A histidine at one edge of the site, near two phenylalanines and a valine, marks out a mostly helical surface on the target, an antibiotic biosynthesis monooxygenase.

Target sequence: MSIVRINAITVPPDAGNELMRRFEQRVGEVETMKGFESLELLRPADGDTWFVYTRWASEADFLGWVSSPAFARGHAEASEQPVAHGAELLSFDIVLEAAPISKDAA

Starting minibinder, 82 residues: SESLFDQVKRLLKEGIRGMSERDRRKVEALIEFHREEYGESVEALENLLVGAMWLVKTLTGSYSPEFREAARRIRALLAAAQ

Modelled complex:
């Protein structure tokens, strides 16, 4: 059963464009990871807390990303010139999922 | 004798001793998965340390003195093994 892992980060009002630029590079690397299903960078409607919403086939696959060379490179950049403050990992199992009935699946 | 991986694993486990059992299990899962997927080279273990530090920070909000010391010792160990 797929899982959701959300990194909740605080991004100052003038740092959103830099965050998006960094994630464009990170997406190209994370897309190739085993068990990766999706990534959405969510800009808050209110406040400064952004979500990096990720979906994975398993926890092992998520942990594979966290310990990967690509993750280490992205993390080193963030430590040198931080654009975000504070971080929290929100962890979920998907226990119910519904989608629109697709008429285009044929 | 104890492998480089076993030394890093032991130091990480010492550094997280004060965390909840649930959170410790998450860090231990990261360590075990890392061994299976990326091996035990100095570079791989440096990447493991980066991932572990990120995970501990996001689970607990801070680094305990014990974890900071463990990370320092791991860095020294890996530098010596280069």
């Amino acid at each position: 059963m797929s899982i959701v892992r959300i990194n909740a980060i605080t991004v100052p009002p003038d740092a959103g464009n830099e965050l998006m630029r960094r994630f464009e590079q990170r997406v190209g690397e994370v897309e190739t990871m085993k068990g990766f299903e999706s990534l959405e960078l969510l800009r808050p409607a209110d406040g400064d807390t952004w979500f990096v919403y990720t979906r994975w086939a398993s926890e092992a696959d998520f942990l594979g990303w966290v310990s990967s060379p690509a993750f280490a490179r992205g993390h080193a950049e963030a430590s040198e010139q931080p654009v975000a403050h504070g971080a929290e990992l929100l962890s979920f199992d998907i226990v119910l999922e519904a989608a629109p009935i697709s008429k285009d699946a044929a | 004798s104890e492998s480089l991986f076993d030394q890093v694993k032991r130091l990480l486990k010492e550094g997280i001793r004060g965390m909840s059992e649930r959170d410790r299990r998450k860090v231990e899962a990261l360590i075990e998965f890392h061994r299976e997927e990326y091996g035990e080279s100095v570079e791989a273990l440096e990447n493991l340390l980066v991932g572990a530090m990120w995970l501990v920070k996001t689970l607990t909000g801070s680094y305990s003195p014990e974890f900071r010391e463990a990370a320092r010792r791991i860095r020294a160990l890996l530098a010596a093994a280069q």

The binder meets this surface with its second and third helices. Each variant is compared with the parent sequence, the best design up to that point. All structures and binding effects here are computed, and would need experiments to confirm them.

## Variant 1: H34F, G51A, W54Y

In the parent sequence, His34 rests on target Ser67, Gly51 grazes target Val66 and Phe71, and Trp54 lies against target Asn7, Phe62, Val66, Phe71 and His75. Given H34F, G51A and W54Y, the variant is expected to fall short of the parent in binding. It has no reliable bound model. A smaller ring at 54 may cover less surface, but the three effects cannot be separated.

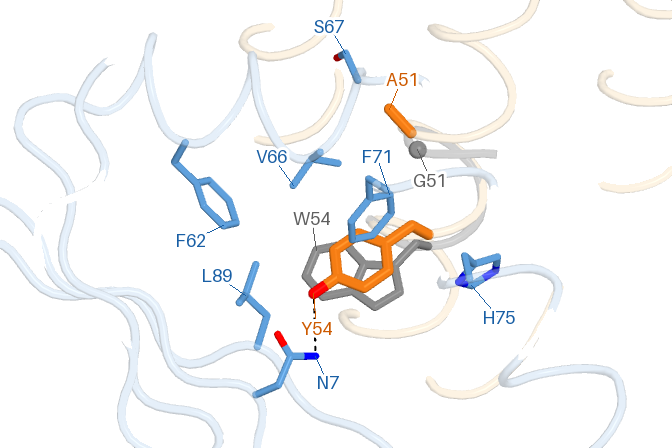
W54Y and G51A, with old side chains in gray, new ones in orange and target residues, including Phe62, Val66 and Phe71, in blue. The close-ups each come from a single predicted structure, whose polar contacts are dashed; the discussion ignores those that don't recur across predictions.

## Variant 2: Y38L, W54M, T58Y

Besides Trp54, this variant replaces Tyr38, which hydrogen-bonds to the backbone of target Gly64, and Thr58, which skims target Asn7 and Ala87 to Leu89. Its predicted affinity sinks below the parent's. The new contacts are uncertain, though losing two aromatic rings may contribute.

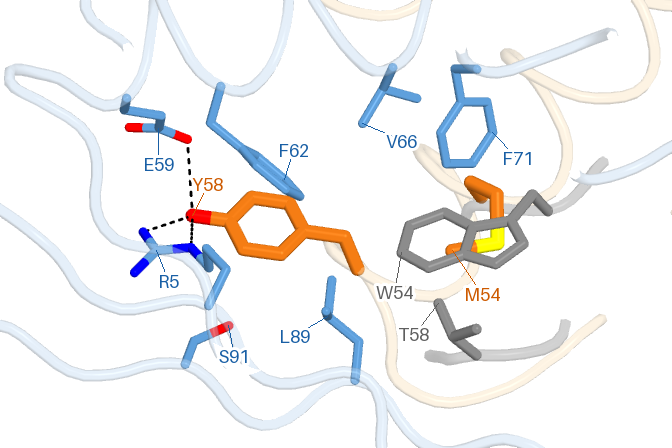
W54M and T58Y near target Phe62, Val66, Phe71 and Leu89.

## Variant 3: L30F, Y38R, W54R

Leu30, which sits against target Leu63 and Val66, becomes phenylalanine, while Tyr38 and Trp54 become arginines. Carrying these changes, the binder is predicted to be greatly impaired in binding. It cannot be placed with confidence. A charge in the largely nonpolar patch around position 54 is one plausible cost.

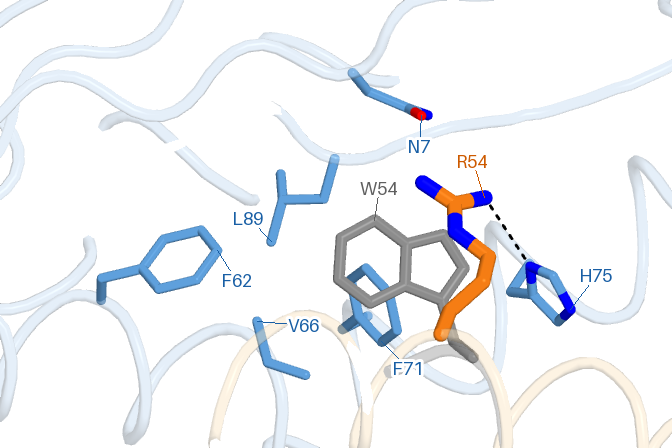
W54R among target Asn7, Phe62, Val66, Phe71 and His75.

## Variant 4: N47I, W54F, T58Y

Asn47, which touches target Ala72, changes together with Trp54 and Thr58 along the third helix. As a result, computed affinity is lost. No dependable arrangement emerges to explain why, although every variant replacing Trp54 has fared worse, hinting that its broad ring is hard to substitute.

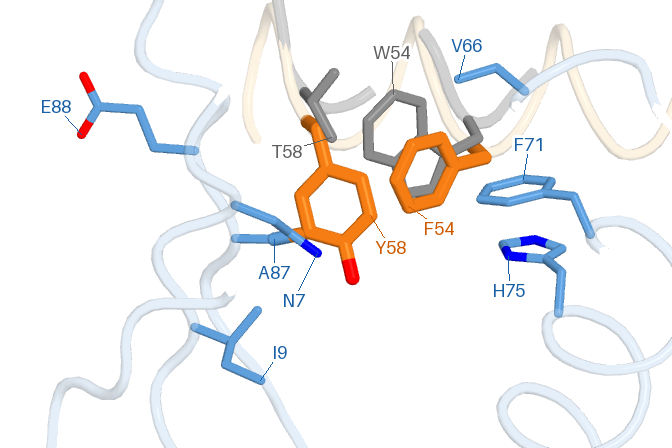
W54F and T58Y near target Asn7, Phe71, His75 and Ala87.

## Variant 5: G51W

Gly51 has no side chain and only brushes target Val66 and Phe71. Against the parent, the G51W variant is predicted to lose heavily on affinity. Its placement is unresolved, but the helix probably runs too close to the target here to fit a bulky ring.

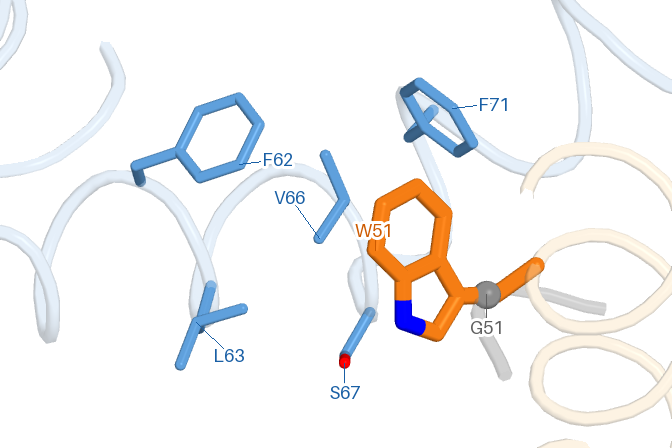
G51W beside target Phe62, Val66 and Phe71.

## Variant 6: L30F, H34L, N47Y

Leu30, His34 and Asn47 together touch target Leu63, Val66, Ser67 and Ala72. Given L30F, H34L and N47Y, the variant is expected to bind less well than the parent. No trustworthy complex results. The added rings may crowd the interface, though no one change can be blamed.

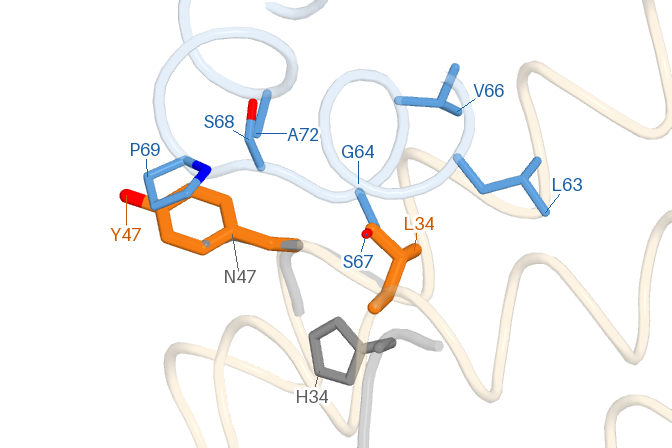
N47Y and H34L, laid onto the parent's pose, near target Ser67, Pro69 and Ala72.

## Variant 7: K26R, L30E, Y38R

Lys26 just reaches target Ser91, Leu30 covers target Leu63 and Val66, and Tyr38 leans on target Gly64 and Ser68. With K26R, L30E and Y38R, modelled affinity drops far below the parent's. The binding geometry is uncertain, but burying glutamate against nonpolar side chains would plausibly be costly, and Arg38 may add to the penalty.

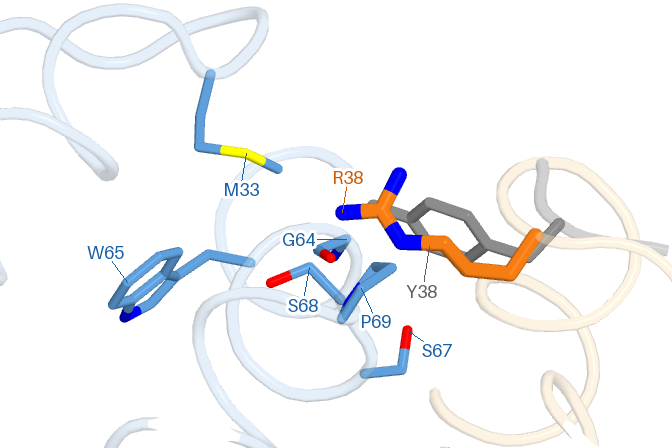
Y38R, laid onto the parent's pose, near target Gly64, Trp65 and Ser68.

## Variant 8: Y38Q

Tyr38, with its hydrogen bond to target Gly64, now changes alone. Carrying Y38Q, the binder is predicted to be essentially unchanged in binding. Gln38 only skims target Ser67, Ser68 and Pro69, while binder Thr58 gains contact with target Leu89. The tyrosine's ring and hydrogen bond appear dispensable here.

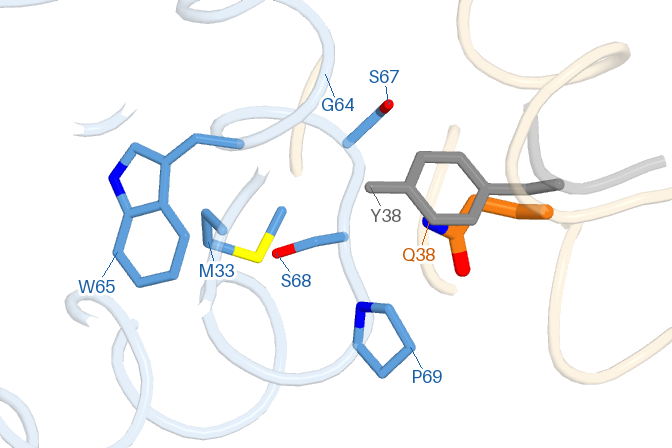
Y38Q beside target Gly64, Ser67, Ser68 and Pro69.

## Variant 9: F33V

Phe33, on the second helix, presses against target Ala60, Leu63 and Gly64. As a result of F33V, a large gain in affinity is predicted, and the change is carried forward. Val33 keeps the contacts with target Ala60 and Leu63, and binder Thr58 settles against target Leu89. The ring was probably too bulky, and valine may let the helices seat better while preserving nonpolar contact.

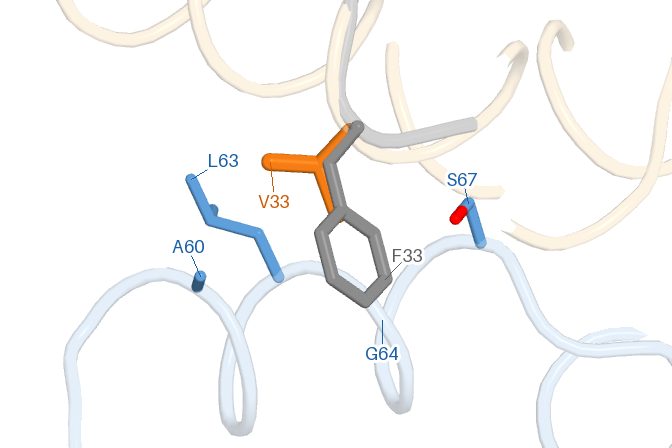
F33V facing target Ala60, Leu63 and Gly64.

## Variant 10: K26T

Lys26 makes only a glancing contact with target Ser91. Against the new parent, the K26T variant wins on predicted affinity, and the change is kept. Thr26 lies at the fringe of target Glu59 and Leu63. Such light contacts do not explain the gain.

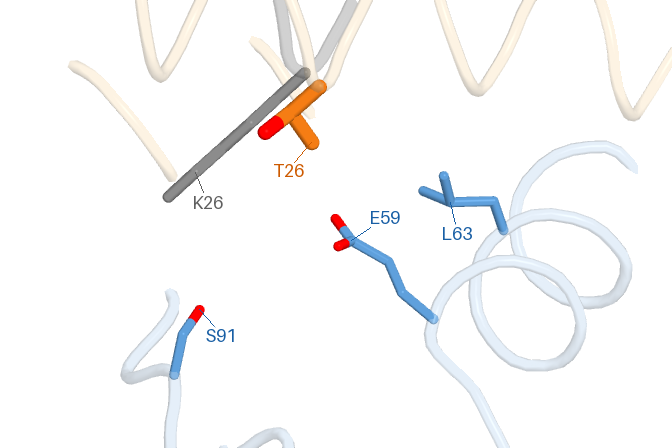
K26T near target Glu59, Leu63 and Ser91.

## Variant 11: N47H

Asn47 rests on target Ala72. Given N47H, the variant is expected to roughly equal the parent in binding, so asparagine stays. His47 also reaches target Ser68 and Pro69, suggesting that extra contact here is worth little.

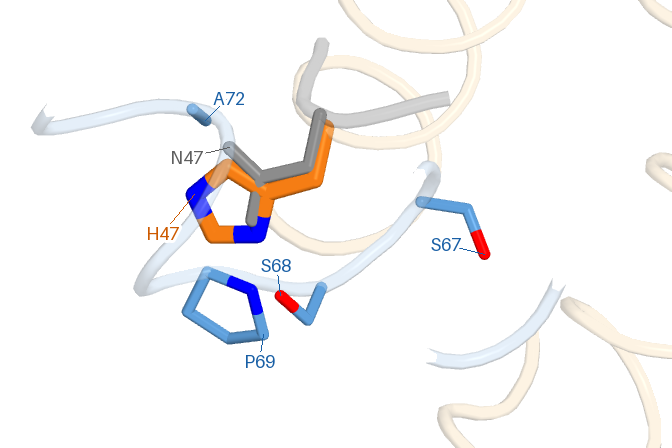
N47H beside target Ser68, Pro69 and Ala72.

## Variant 12: D6E, H34S, Y38H

Asp6, on the first helix, has no lasting target contact. In the current parent, His34 hydrogen-bonds to target Ser67, and Tyr38 to the backbone of target Gly64. With D6E, H34S and Y38H, predicted affinity rises above the parent's, and all three are carried forward.

Glu6 remains out of contact, and Ser34 only grazes target Ser67. His38 keeps the backbone bond and adds one to target Ser67, while binder Asn47 gains contact with target Ser68. Smaller side chains may ease the fit, but the credit belongs to the group.

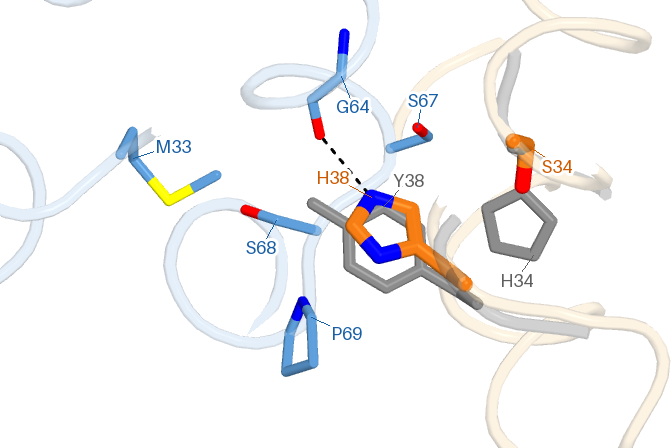
Y38H and H34S near target Gly64, Ser67 and Ser68.

## Variant 13: E37R

Glu37 forms a salt bridge with target Lys34 but sits near the like charge of target Asp61. Carrying E37R, the binder is about unchanged in computed binding, and the parent stands. Arg37 pairs with target Asp61 and approaches target Lys34, apparently trading one mix of attraction and repulsion for another.

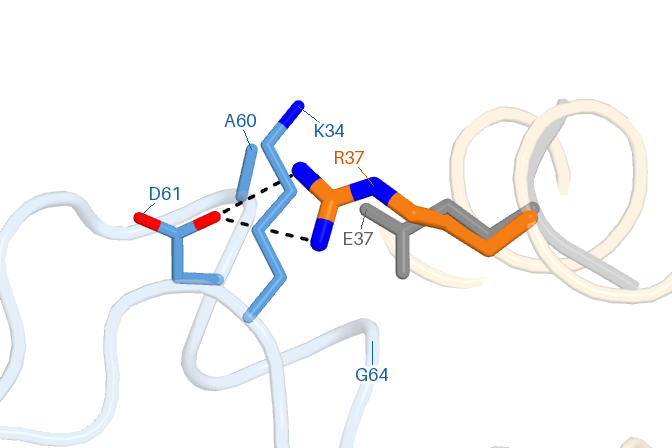
E37R near target Lys34 and Asp61.

## Variant 14: E37D

E37D shortens the side chain that bridges to target Lys34. As a result, predicted affinity is neither clearly gained nor lost, and glutamate stays. Asp37 gives up the bridge and only brushes target Lys34 and Gly64, so the charged contacts here probably offer little net benefit.

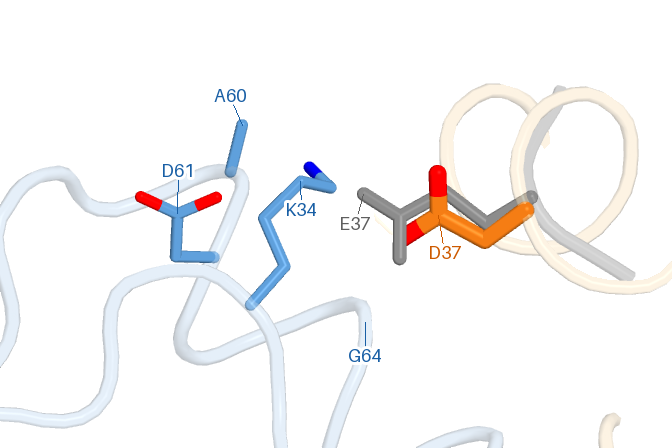
E37D near target Lys34, Asp61 and Gly64.

## Variant 15: H38F

His38 hydrogen-bonds to target Gly64 and Ser67. Against the parent, the H38F variant ties on modelled affinity and is not kept. Phe38 makes neither bond but lies against target Gly64, Ser67, Ser68 and Pro69. Either this packing compensates or the bonds matter little.

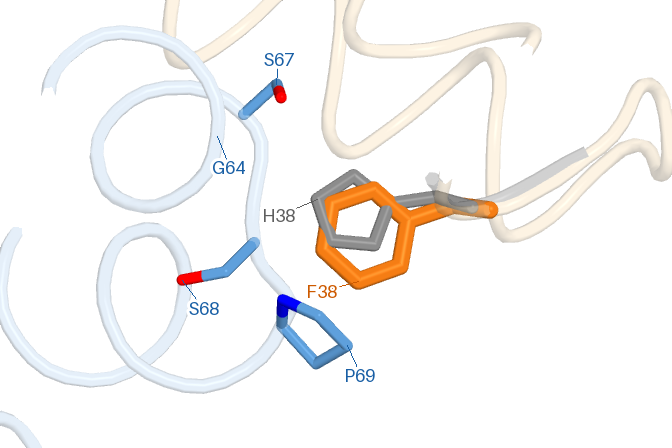
H38F against target Gly64, Ser67, Ser68 and Pro69.

## Variant 16: K57Y

Lys57, on the third helix, scarcely reaches target Ala87. Given K57Y, the variant is expected to match the parent in binding, and lysine stays. Tyr57 makes fuller contact with that alanine, probably too small a surface to matter.

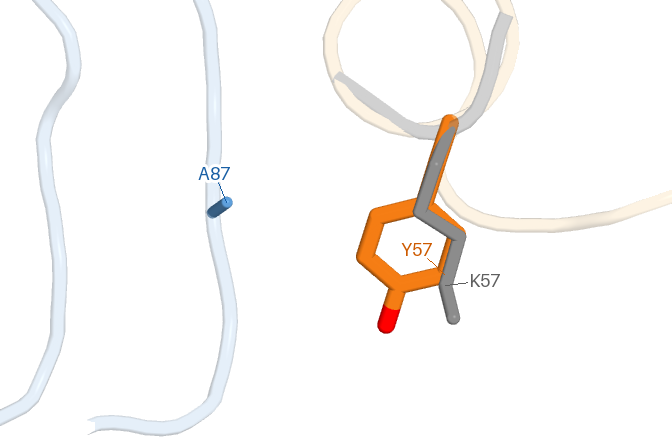
K57Y beside target Ala87.

## Variant 17: H38Y

H38Y restores the starting tyrosine in place of the histidine bonded to target Gly64 and Ser67. Predicted affinity stays about level with the parent's, so histidine is retained. Tyr38 keeps only the bond to target Gly64 and adds contact with target Pro69. This reversal suggests that the gain in variant 12 owes more to H34S or D6E, with position 34 likelier because it faces the target.

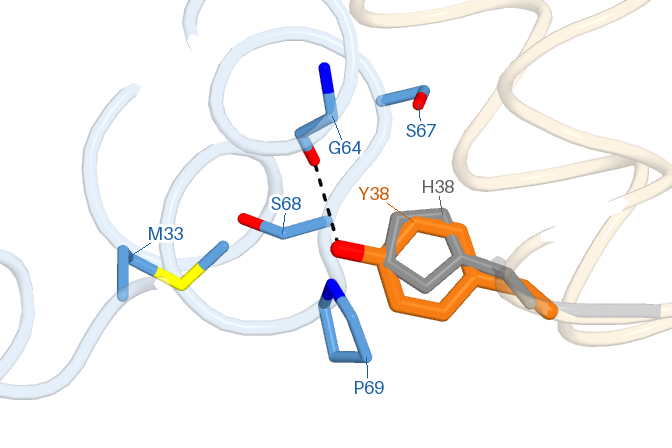
H38Y near target Gly64, Ser67, Ser68 and Pro69.

## What the target favors

The best design overall is variant 12, which carries D6E, K26T, F33V, H34S and Y38H. It has a confidently modelled interface and is predicted to bind far better than the start.

Final sequence: SESLFEQVKRLLKEGIRGMSERDRRTVEALIEVSREEHGESVEALENLLVGAMWLVKTLTGSYSPEFREAARRIRALLAAAQ

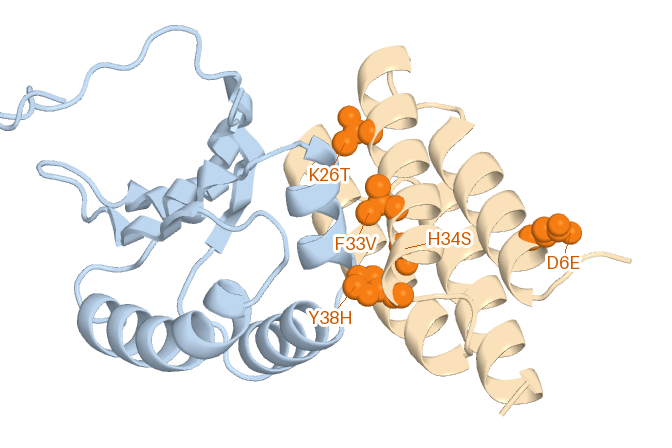
The final complex, with the target in pale blue, the binder in pale orange and side chains that differ from the start as orange spheres.

The predictions favor a closely fitted, mostly nonpolar interface. On the binder's third helix, Trp54 spans target Asn7, Phe62, Val66, Phe71, His75 and Leu89. Binder Asn47 and Val50 meet target Ala72, while binder Thr58 lies along target Ala87 to Leu89 and forms a backbone hydrogen bond with that leucine. On the second helix, aliphatic Leu30 and Val33 share target Leu63.

Compact side chains are favored around this core: valine at 33 most clearly, threonine at 26, glycine at 51 and possibly serine at 34. Binder position 37 accepts either charge, 38 accepts histidine, tyrosine, phenylalanine or glutamine, and extra contact at 47 or 57 brings no clear predicted gain.

The predictions argue against large rings at 33 and 51. They also caution against replacing Trp54 or placing a charge at 30 or 38, although that evidence comes only from combined changes.